# A minibinder against a Nitrosomonas DUF3025 protein

## The target surface

The binder covered a helix and the neighbouring strand and loop of a DUF3025 domain-containing protein from Nitrosomonas. This surface mixed the greasy side chains of Phe203, Ile205, Phe209, Met220 and Trp224 with charged ones such as Arg223, Asp227 and Arg232.

Target sequence: MTGWNPYFCDFSPIFSPLKPVARFIRQYNRWPAYHDIENLQRKAGVHITAGPGLPVRFVPPGTTSGDDLQQYYEARIYLTGEVSTRPESWHDLFNALVWMTFPHTKAALNRIHYHALTAMMPEKKDRRGSLRDAATLFDESGVVVLSSQPLLIESLRRHEWKTVFWQQRNAVLSSMRFIVFGHALFEKALNPYTGMTGKGVFFQIEENFLRQPLTEQLKMIDRWLADFVMRRLTCNADMSPIPVLGYPGWSKDNMAEGYYDNRQYFRPLTRKKQNRPGRDWRSDDAGCR

Starting binder: MVKVSDLKDIKFDDNPEPPLNTLVAATYKDPKDPSKRYFAIAKYLEDENGDKWLEIFAREKLR

In silico complex, binder last:
């Protein structure tokens, strides 16, 4: 989809995390202008700050000051609060909506990028490059997998897709949610296709979590994600591939058991990763060295 | 519900004295097993006696 549609959140349950902010967007019969995006922040009651605490503004591309660091997208945000935003772009509109929905996490990702950029300029170390790559990947394609049943999380880590999504479908519907973060993943959801894969992080919740209003759930997720990216994310291996269209009802085709027999989409875990008794898959030996 | 005075080494991520009835993120040690540290997302509450409580919505063992 390339044209404006103010009802895009009705296309799929994938867009559910954006609904609290996007409900104000229905009034626009054209692409939101920059002042409309500013008005969305006020109507949603969110105060968005960049990594160091500067207010965020969504601005046209190409307004550079000539400062060496400010020519970099994330450094410009950190140093000025300005988010370069193309007009009439779903990609950049979803990025703005994610800022409004998960502001603490976006600020944390901004801090990670700025610190990696400035530290890398003096030392040029690969470990900071791996962190930047992971931060970019989560920012573009991240998905949070919530569950009050930790065994479901463990089954997803083992790529037991049919077991979780089909055999345990009732447990998934009662205790598990997928919450998309990645603005590029939201963009892909406008025209969903087999092969859509998120970069998953797992958030174990108490049963009372899912009884809270959606807006409260999103605030709790934002706090957890901000902590995760700041303190625990180190490289791509800290995230798991998630075939997001496997979540019950996220594809019309997943109402049939045979949908989960497509091993090109629902890929089994490789032999090297399946049988590591006594290993913590997220420990020092998990590949983020 | 967990009483804050029963927790060991509690630290709030934003403010050492968060506002009541707000969402907080905190780390603390299990009073019965100090080797167990937790990260929790909770609502910060006060009872009629002035005692502080956490209504925990998510808890993750650290380490």
């Amino acid at each position: 989809m390339t044209g404006w549609n103010p009802y895009f959140c009705d296309f799929s349950p994938i867009f559910s995390p954006l609904k609290p902010v996007a409900r104000f967007i229905r009034q626009y019969n054209r692409w939101p202008a920059y002042h409309d995006i500013e008005n969305l922040q006020r109507k949603a009651g969110v105060h968005i700050t960049a990594g160091p605490g500067l207010p965020v503004r969504f601005v046209p591309p190409g307004t550079t000051s000539g400062d060496d660091l400010q020519q970099y997208y994330e450094a410009r945000i950190y140093l000025t609060g300005e988010v370069s935003t193309r007009p009439e772009s779903w990609h950049d509109l979803f990025n703005a909506l994610v800022w409004m929905t998960f502001p603490h996490t976006k600020a944390a990702l901004n801090r990670i990028h700025y610190h990696a950029l400035t530290a890398m300029m003096p030392e040029k170390k690969d470990r900071r490059g791996s962190l930047r790559d992971a931060a970019t990947l989560f920012d573009e394609s991240g998905v949070v997998v919530l569950s009050s049943q930790p065994l479901l999380i463990e089954s997803l880590r083992r790529h037991e897709w049919k077991t979780v999504f089909w055999q345990q479908r009732n447990a998934v519907l009662s205790s598990m949610r997928f919450i998309v973060f990645g603005h590029a993943l939201f963009e892909k959801a406008l025209n969903p296709y087999t092969g859509m894969t998120g970069k998953g992080v797992f958030f174990q919740i108490e049963e009372n979590f899912l009884r809270q209003p959606l807006t409260e759930q999103l605030k709790m997720i934002d706090r957890w994600l901000a902590d995760f990216v700041m303190r625990r994310l180190t490289c791509n291996a800290d995230m798991s591939p998630i075939p997001v269209l496997g979540y019950p009802g996220w594809s019309k085709d997943n109402m049939a058991e045979g949908y989960y027999d497509n091993r090109q989409y629902f890929r089994p875990l490789t032999r090297k990763k399946q049988n590591r008794p006594g290993r913590d898959w997220r420990s020092d030996d998990a590949g983020c060295r | 519900m967990v009483k804050v005075s029963d927790l060991k080494d509690i630290k709030f991520d934003d403010n050492p004295e968060p506002p009541l009835n707000t969402l907080v993120a905190a780390t603390y040690k299990d009073p019965k097993d100090p080797s167990k540290r937790y990260f929790a997302i909770a609502k910060y509450l006060e009872d009629e006696n002035g005692d502080k409580w956490l209504e925990i919505f998510a808890r993750e063992k650290l380490r």

The binder was 63 residues long and met the target with three strands and a loop; every residue numbered above 63 here is the target's. All structures and outcomes were computed predictions, not measurements. Each round was built on, and compared with, the current lead.

## Arg223 and the strand pairing

Round 1 tried D14Q/I41T. Asp14, in the loop, had formed a salt bridge with Arg223, while Ile41 on strand 2 lay against Met220 and Arg223. Predicted binding went steeply downward. No reliable pose emerged, perhaps because a charge pair and a greasy contact were disturbed together.

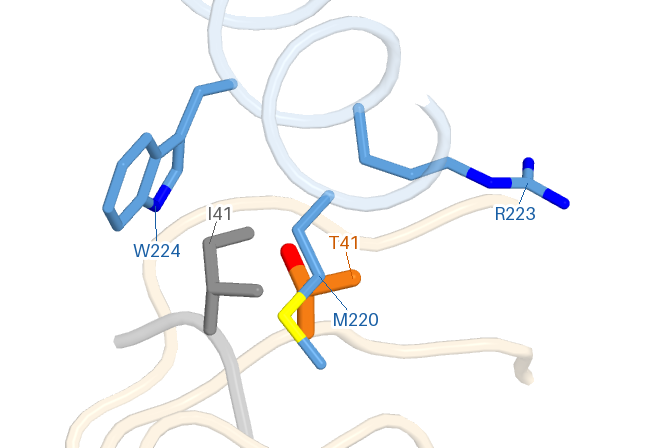
I41T near target Met220, Arg223 and Trp224, with the old side chain gray, the new one orange and target residues blue. These views use one predicted model apiece and draw its polar contacts as dashes; the description keeps to bonds found in a majority of the models.

Round 2 made R59K/E60R on strand 3. Arg59 had grazed Gln204 and Glu206; Glu60 had hydrogen-bonded to Trp224 and paired with Arg232. Modelled binding dropped sharply, and the binder could not be placed with confidence. Arg60 may have been repelled by Arg232.

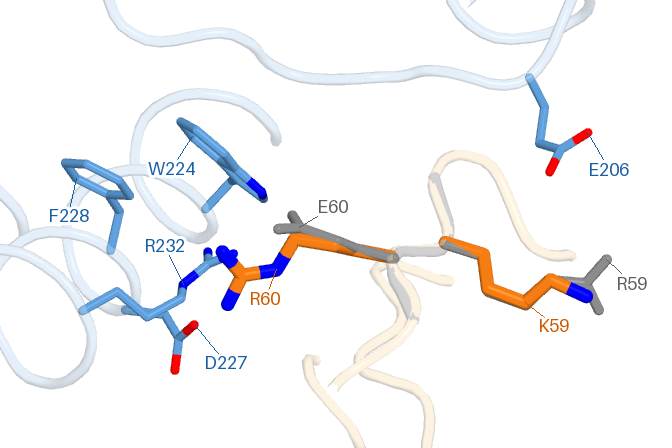
R59K/E60R laid onto the earlier pose, near target Glu206, Trp224 and Arg232.

Round 3 combined I41V/E55V/F57L. Ile41 had rested on Met220 and Arg223, and Glu55 had brushed Asn208. Phe57 had made a backbone hydrogen bond with Glu206 and packed against Asn208, Phe209, Gln212 and Met220. The set was predicted to be highly detrimental, leaving no dependable pose. Shortening two neighbouring hydrophobic side chains may have loosened the packing.

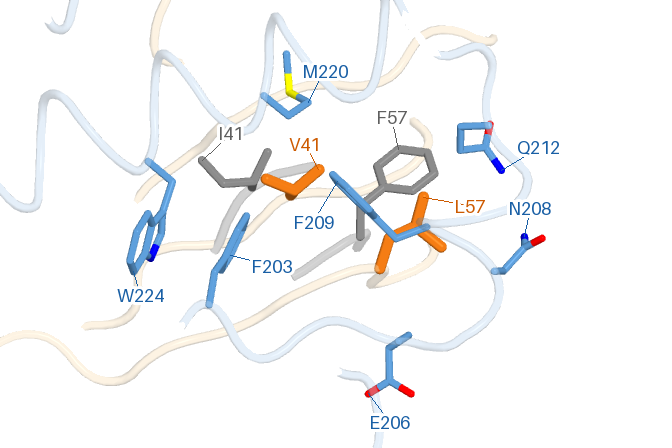
F57L and I41V near target Phe209, Gln212 and Met220.

Round 4 tested F57M/A58Y, changing the same Phe57 and its neighbour Ala58, which had touched Phe203 and Ile205. Following these swaps, predicted binding was enhanced, and this became the current lead. Met57 kept the backbone bond and lay against Glu206, Asn208, Phe209 and Gln212. Tyr58 added packing and a hydrogen bond with Trp224. The pose shifted, bringing Leu23 onto Phe209 and Gln212 and taking Phe39 off Trp224 and Asp227, so the gain may have reflected a broader reseating.

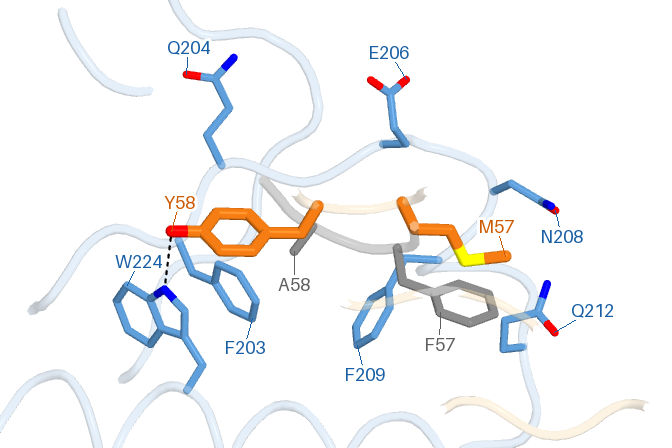
F57M/A58Y near target Phe203, Glu206, Phe209 and Trp224.

## Around Asn208 and Met220

Round 5 introduced E55R/L62K. Glu55 by then hydrogen-bonded to Asn208, while Leu62 had no lasting contact. Computed binding pointed strongly downward, with no trustworthy pose. Arginine may have spoiled the Asn208 bond, and the pair added positive charge against an arginine-rich surface.

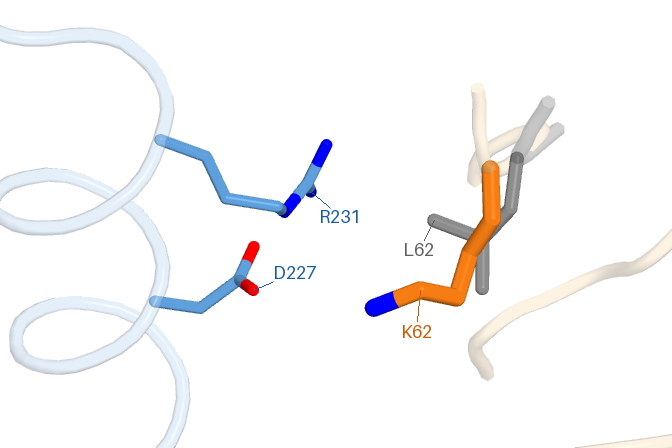
L62K laid onto the earlier pose, near target Asp227 and Arg231.

Round 6 made D14G/E55K/I56F. Asp14 and Glu55 had held Arg223 and Asn208 respectively, and Ile56 had skimmed Glu206. Predicted binding fell a long way, and the model settled on no clear pose. Losing both acidic side chains was a plausible cause.

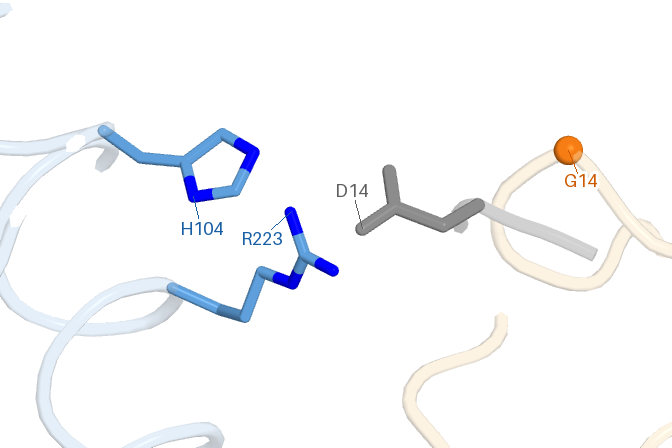
D14G laid onto the earlier pose, near target His104 and Arg223.

Round 7 tried D14K/V24W/L62Q. Asp14 had paired with Arg223, Val24 on strand 1 had just reached Met220, and Leu62 had no steady partner. The swaps were expected to harm binding severely, and the placement became uncertain. Lysine would have turned an attraction to Arg223 into repulsion, though the bulky tryptophan may also have mattered.

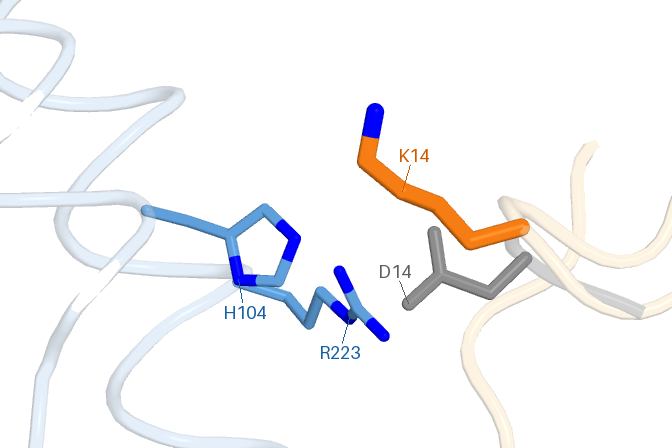
D14K laid onto the earlier pose, near target His104 and Arg223.

Round 8 tested N21R/I41D. Asn21 had lightly touched Glu216, and Ile41 had sat against Phe209 and Met220. Afterwards, modelled binding was greatly reduced, without a credible pose. Burying a carboxylate against those greasy residues was probably costly.

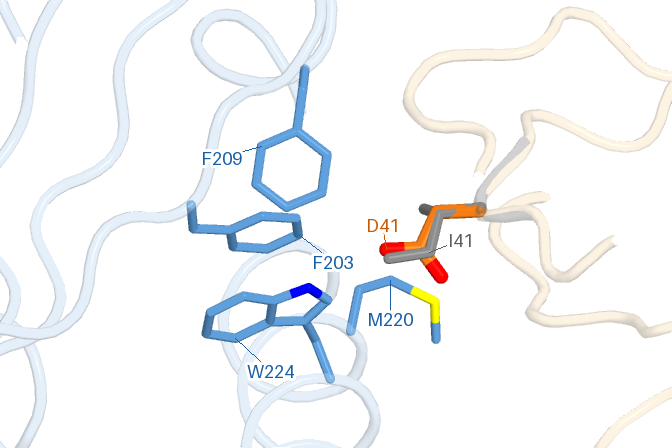
I41D laid onto the earlier pose, near target Phe209 and Met220.

Round 9 made V24L/I41L, at one residue that grazed Met220 and another that packed on Phe209 and Met220. The predicted direction was sharply down, and no firm pose was found. Both swaps kept hydrophobic character, so shape may have mattered: leucine lacks the beta-branching that suits valine and isoleucine to strands.

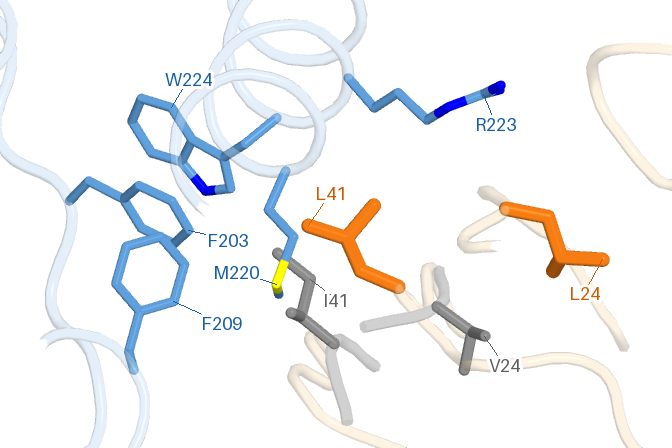
V24L/I41L near target Phe209, Met220 and Trp224.

## Trp224 and the end of the helix

Round 10 combined P19A/Y58G/L62F. Pro19 and Leu62 had no regular contacts, whereas Tyr58 had packed on Phe203, Ile205 and Trp224 and hydrogen-bonded to the last. Predicted binding rose, making this the current lead. Ala19 stayed clear of the target, Gly58 only skimmed residues 203 to 206, and Phe62 lay against Arg231. Phe39 regained Trp224 and, with Ala25, reached Arg223, while Glu60 no longer sat near the like-charged Asp227. These gains may have outweighed the lost tyrosine contacts, but no single swap could be credited.

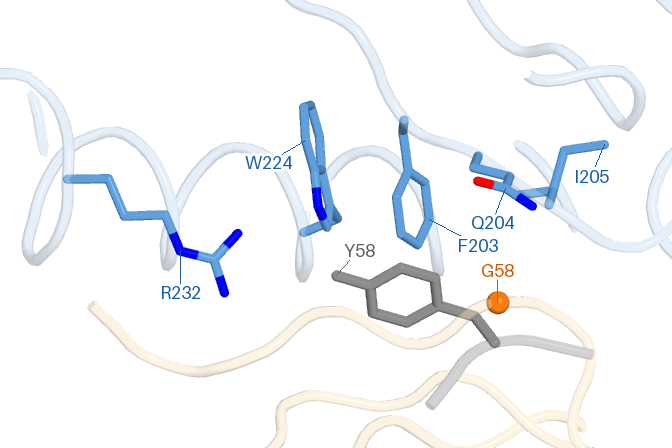
Y58G near target Phe203, Ile205 and Trp224.

Round 11 tried F39I/G58F. Phe39 on strand 2 had covered Arg223, Trp224 and Asp227, while Gly58 made only glancing contact. The pair was predicted to be very damaging. Phe58 packed on Phe203, Ile205 and Trp224, but Ile39 had no stable contact and Glu60 lost its hold on Phe203 and Trp224. Since an earlier lead had accommodated Tyr58, bulk at 58 alone seemed an incomplete explanation; losing the ring at 39 may have contributed.

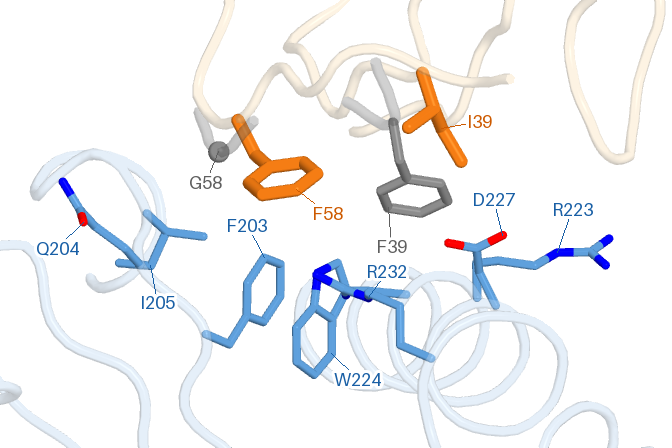
F39I/G58F near target Phe203, Arg223 and Trp224.

Round 12 made M57A/R59F. Met57 had bonded to the Glu206 backbone and packed on Phe209 and Gln212; Arg59 had brushed Phe203 and Gln204. Following the swaps, computed binding was much reduced, with no convincing pose. Alanine could in principle keep the backbone bond but was probably too short for the packing.

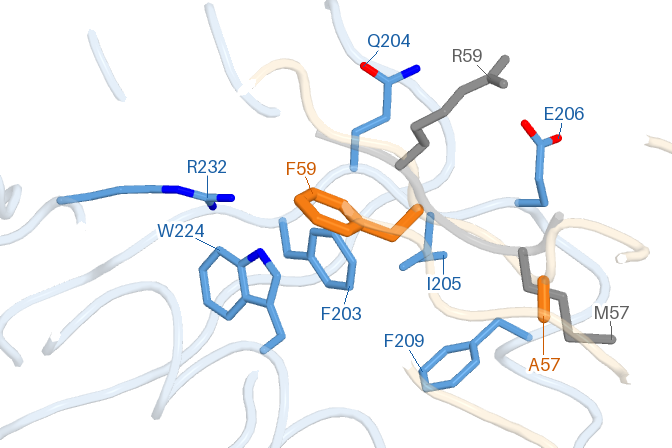
M57A/R59F laid onto the earlier pose, near target Phe203, Glu206 and Phe209.

Round 13 tested D13Y/E60S. Asp13, in the loop, had packed and formed a salt bridge with Arg223. Glu60 had touched Phe203 and Trp224, hydrogen-bonded to Trp224 and paired with Arg232. Predicted binding moved upward, and the variant became the current lead. Tyr13 lay on Arg223, a pairing that suits an aromatic ring, and Ser60 retained a hydrogen bond to Trp224. Two salt bridges had gone, and the contacts did not clearly explain the gain.

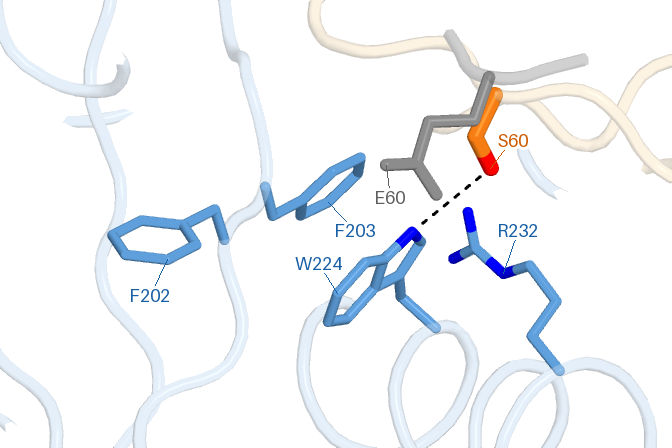
E60S near target Phe203, Trp224 and Arg232.

## Across the helix face

Round 14 introduced F39E/I56L/R59F. Phe39 had lain across Arg223, Trp224 and Asp227; Ile56 had marginal contact with Glu206, and Arg59 with Phe203 and Gln204. Modelled binding dropped steeply, and the pose was unresolved. Glu39 would have removed the ring and set a negative charge near Asp227, although R59F, shared with round 12, was also suspect.

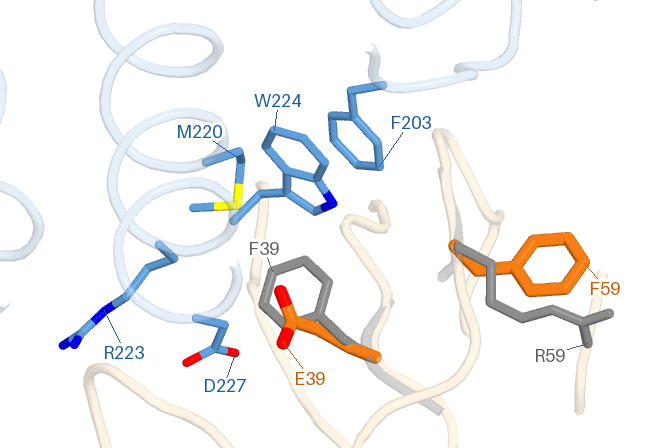
F39E and R59F laid onto the earlier pose, near target Phe203, Trp224 and Asp227.

Round 15 made L23Q/F62R. Leu23 on strand 1 had nestled among Phe209, Gln212, Glu216 and Met220, and Phe62 had rested on Asp227 and Arg231. The pair was predicted to be strongly detrimental, giving no reliable placement. Glutamine probably suited the greasy site poorly, and Arg62 may have repelled Arg231.

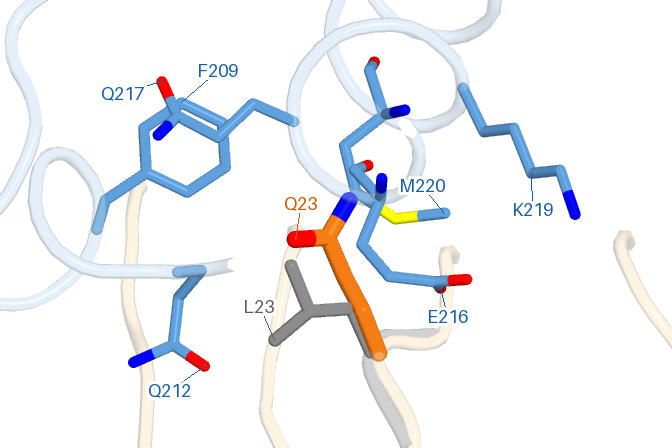
L23Q laid onto the earlier pose, near target Phe209, Gln212 and Met220.

Round 16 tried V24Y/I56N/R63H, at residues that had only grazed Met220, Glu206 and Arg231 respectively. Afterwards, predicted binding was heavily reduced, and no pose was trusted. Such faint contacts did not explain this; the binder's own fold may have suffered.

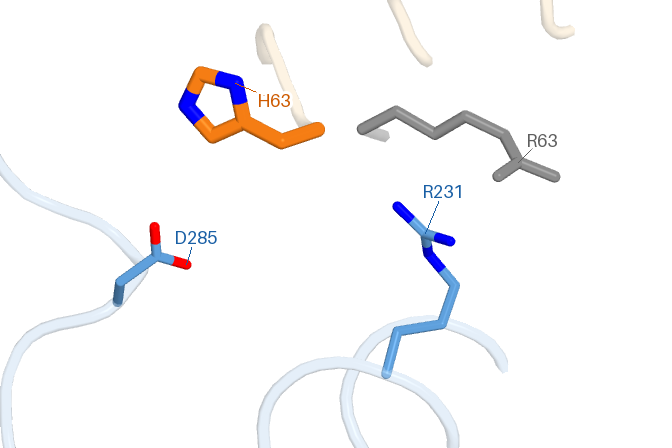
R63H laid onto the earlier pose, near target Arg231 and Asp285.

## What the surface favored

The best design came from round 13 and carried D13Y/P19A/F57M/A58G/E60S/L62F. It was predicted to bind far better than the start, with a confidently modelled interface.

Final binder: MVKVSDLKDIKFYDNPEPALNTLVAATYKDPKDPSKRYFAIAKYLEDENGDKWLEIMGRSKFR

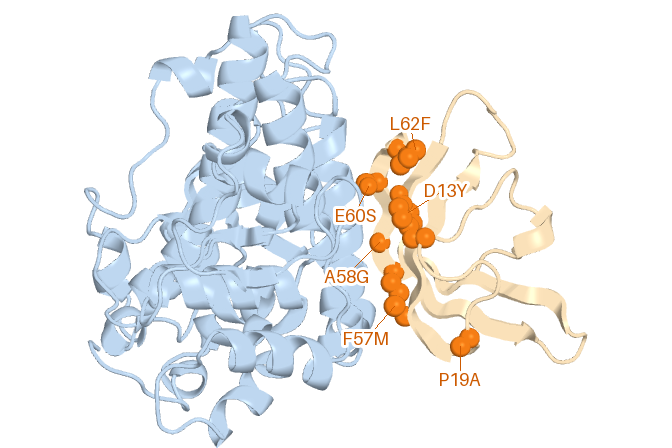
The final complex, target pale blue and binder pale orange, with side chains that differ from the start as orange spheres.

No swap was tested alone, so these preferences were inferred from combinations. The predictions favored a hydrophobic centre of Leu23, Ile41 and Met57 over the target's Phe209 and Met220, with strand 3 bonded to the Glu206 backbone. They favored aromatic rings along the helix: Tyr13 on Arg223, Phe39 across Arg223, Trp224 and Asp227, and Phe62 on Arg231. Polar support came from Asp14 to Arg223, Lys43 to Gln212, Glu55 to Asn208 and Ser60 to Trp224, with small residues sufficing at 58 and 60.

The predictions disfavored variants that put positive charge at 14, 55, 60 or 62, polar residues at 23, 39 or 41, or larger side chains at 24. Even conservative replacements of Ile41 appeared only in designs predicted to bind much worse.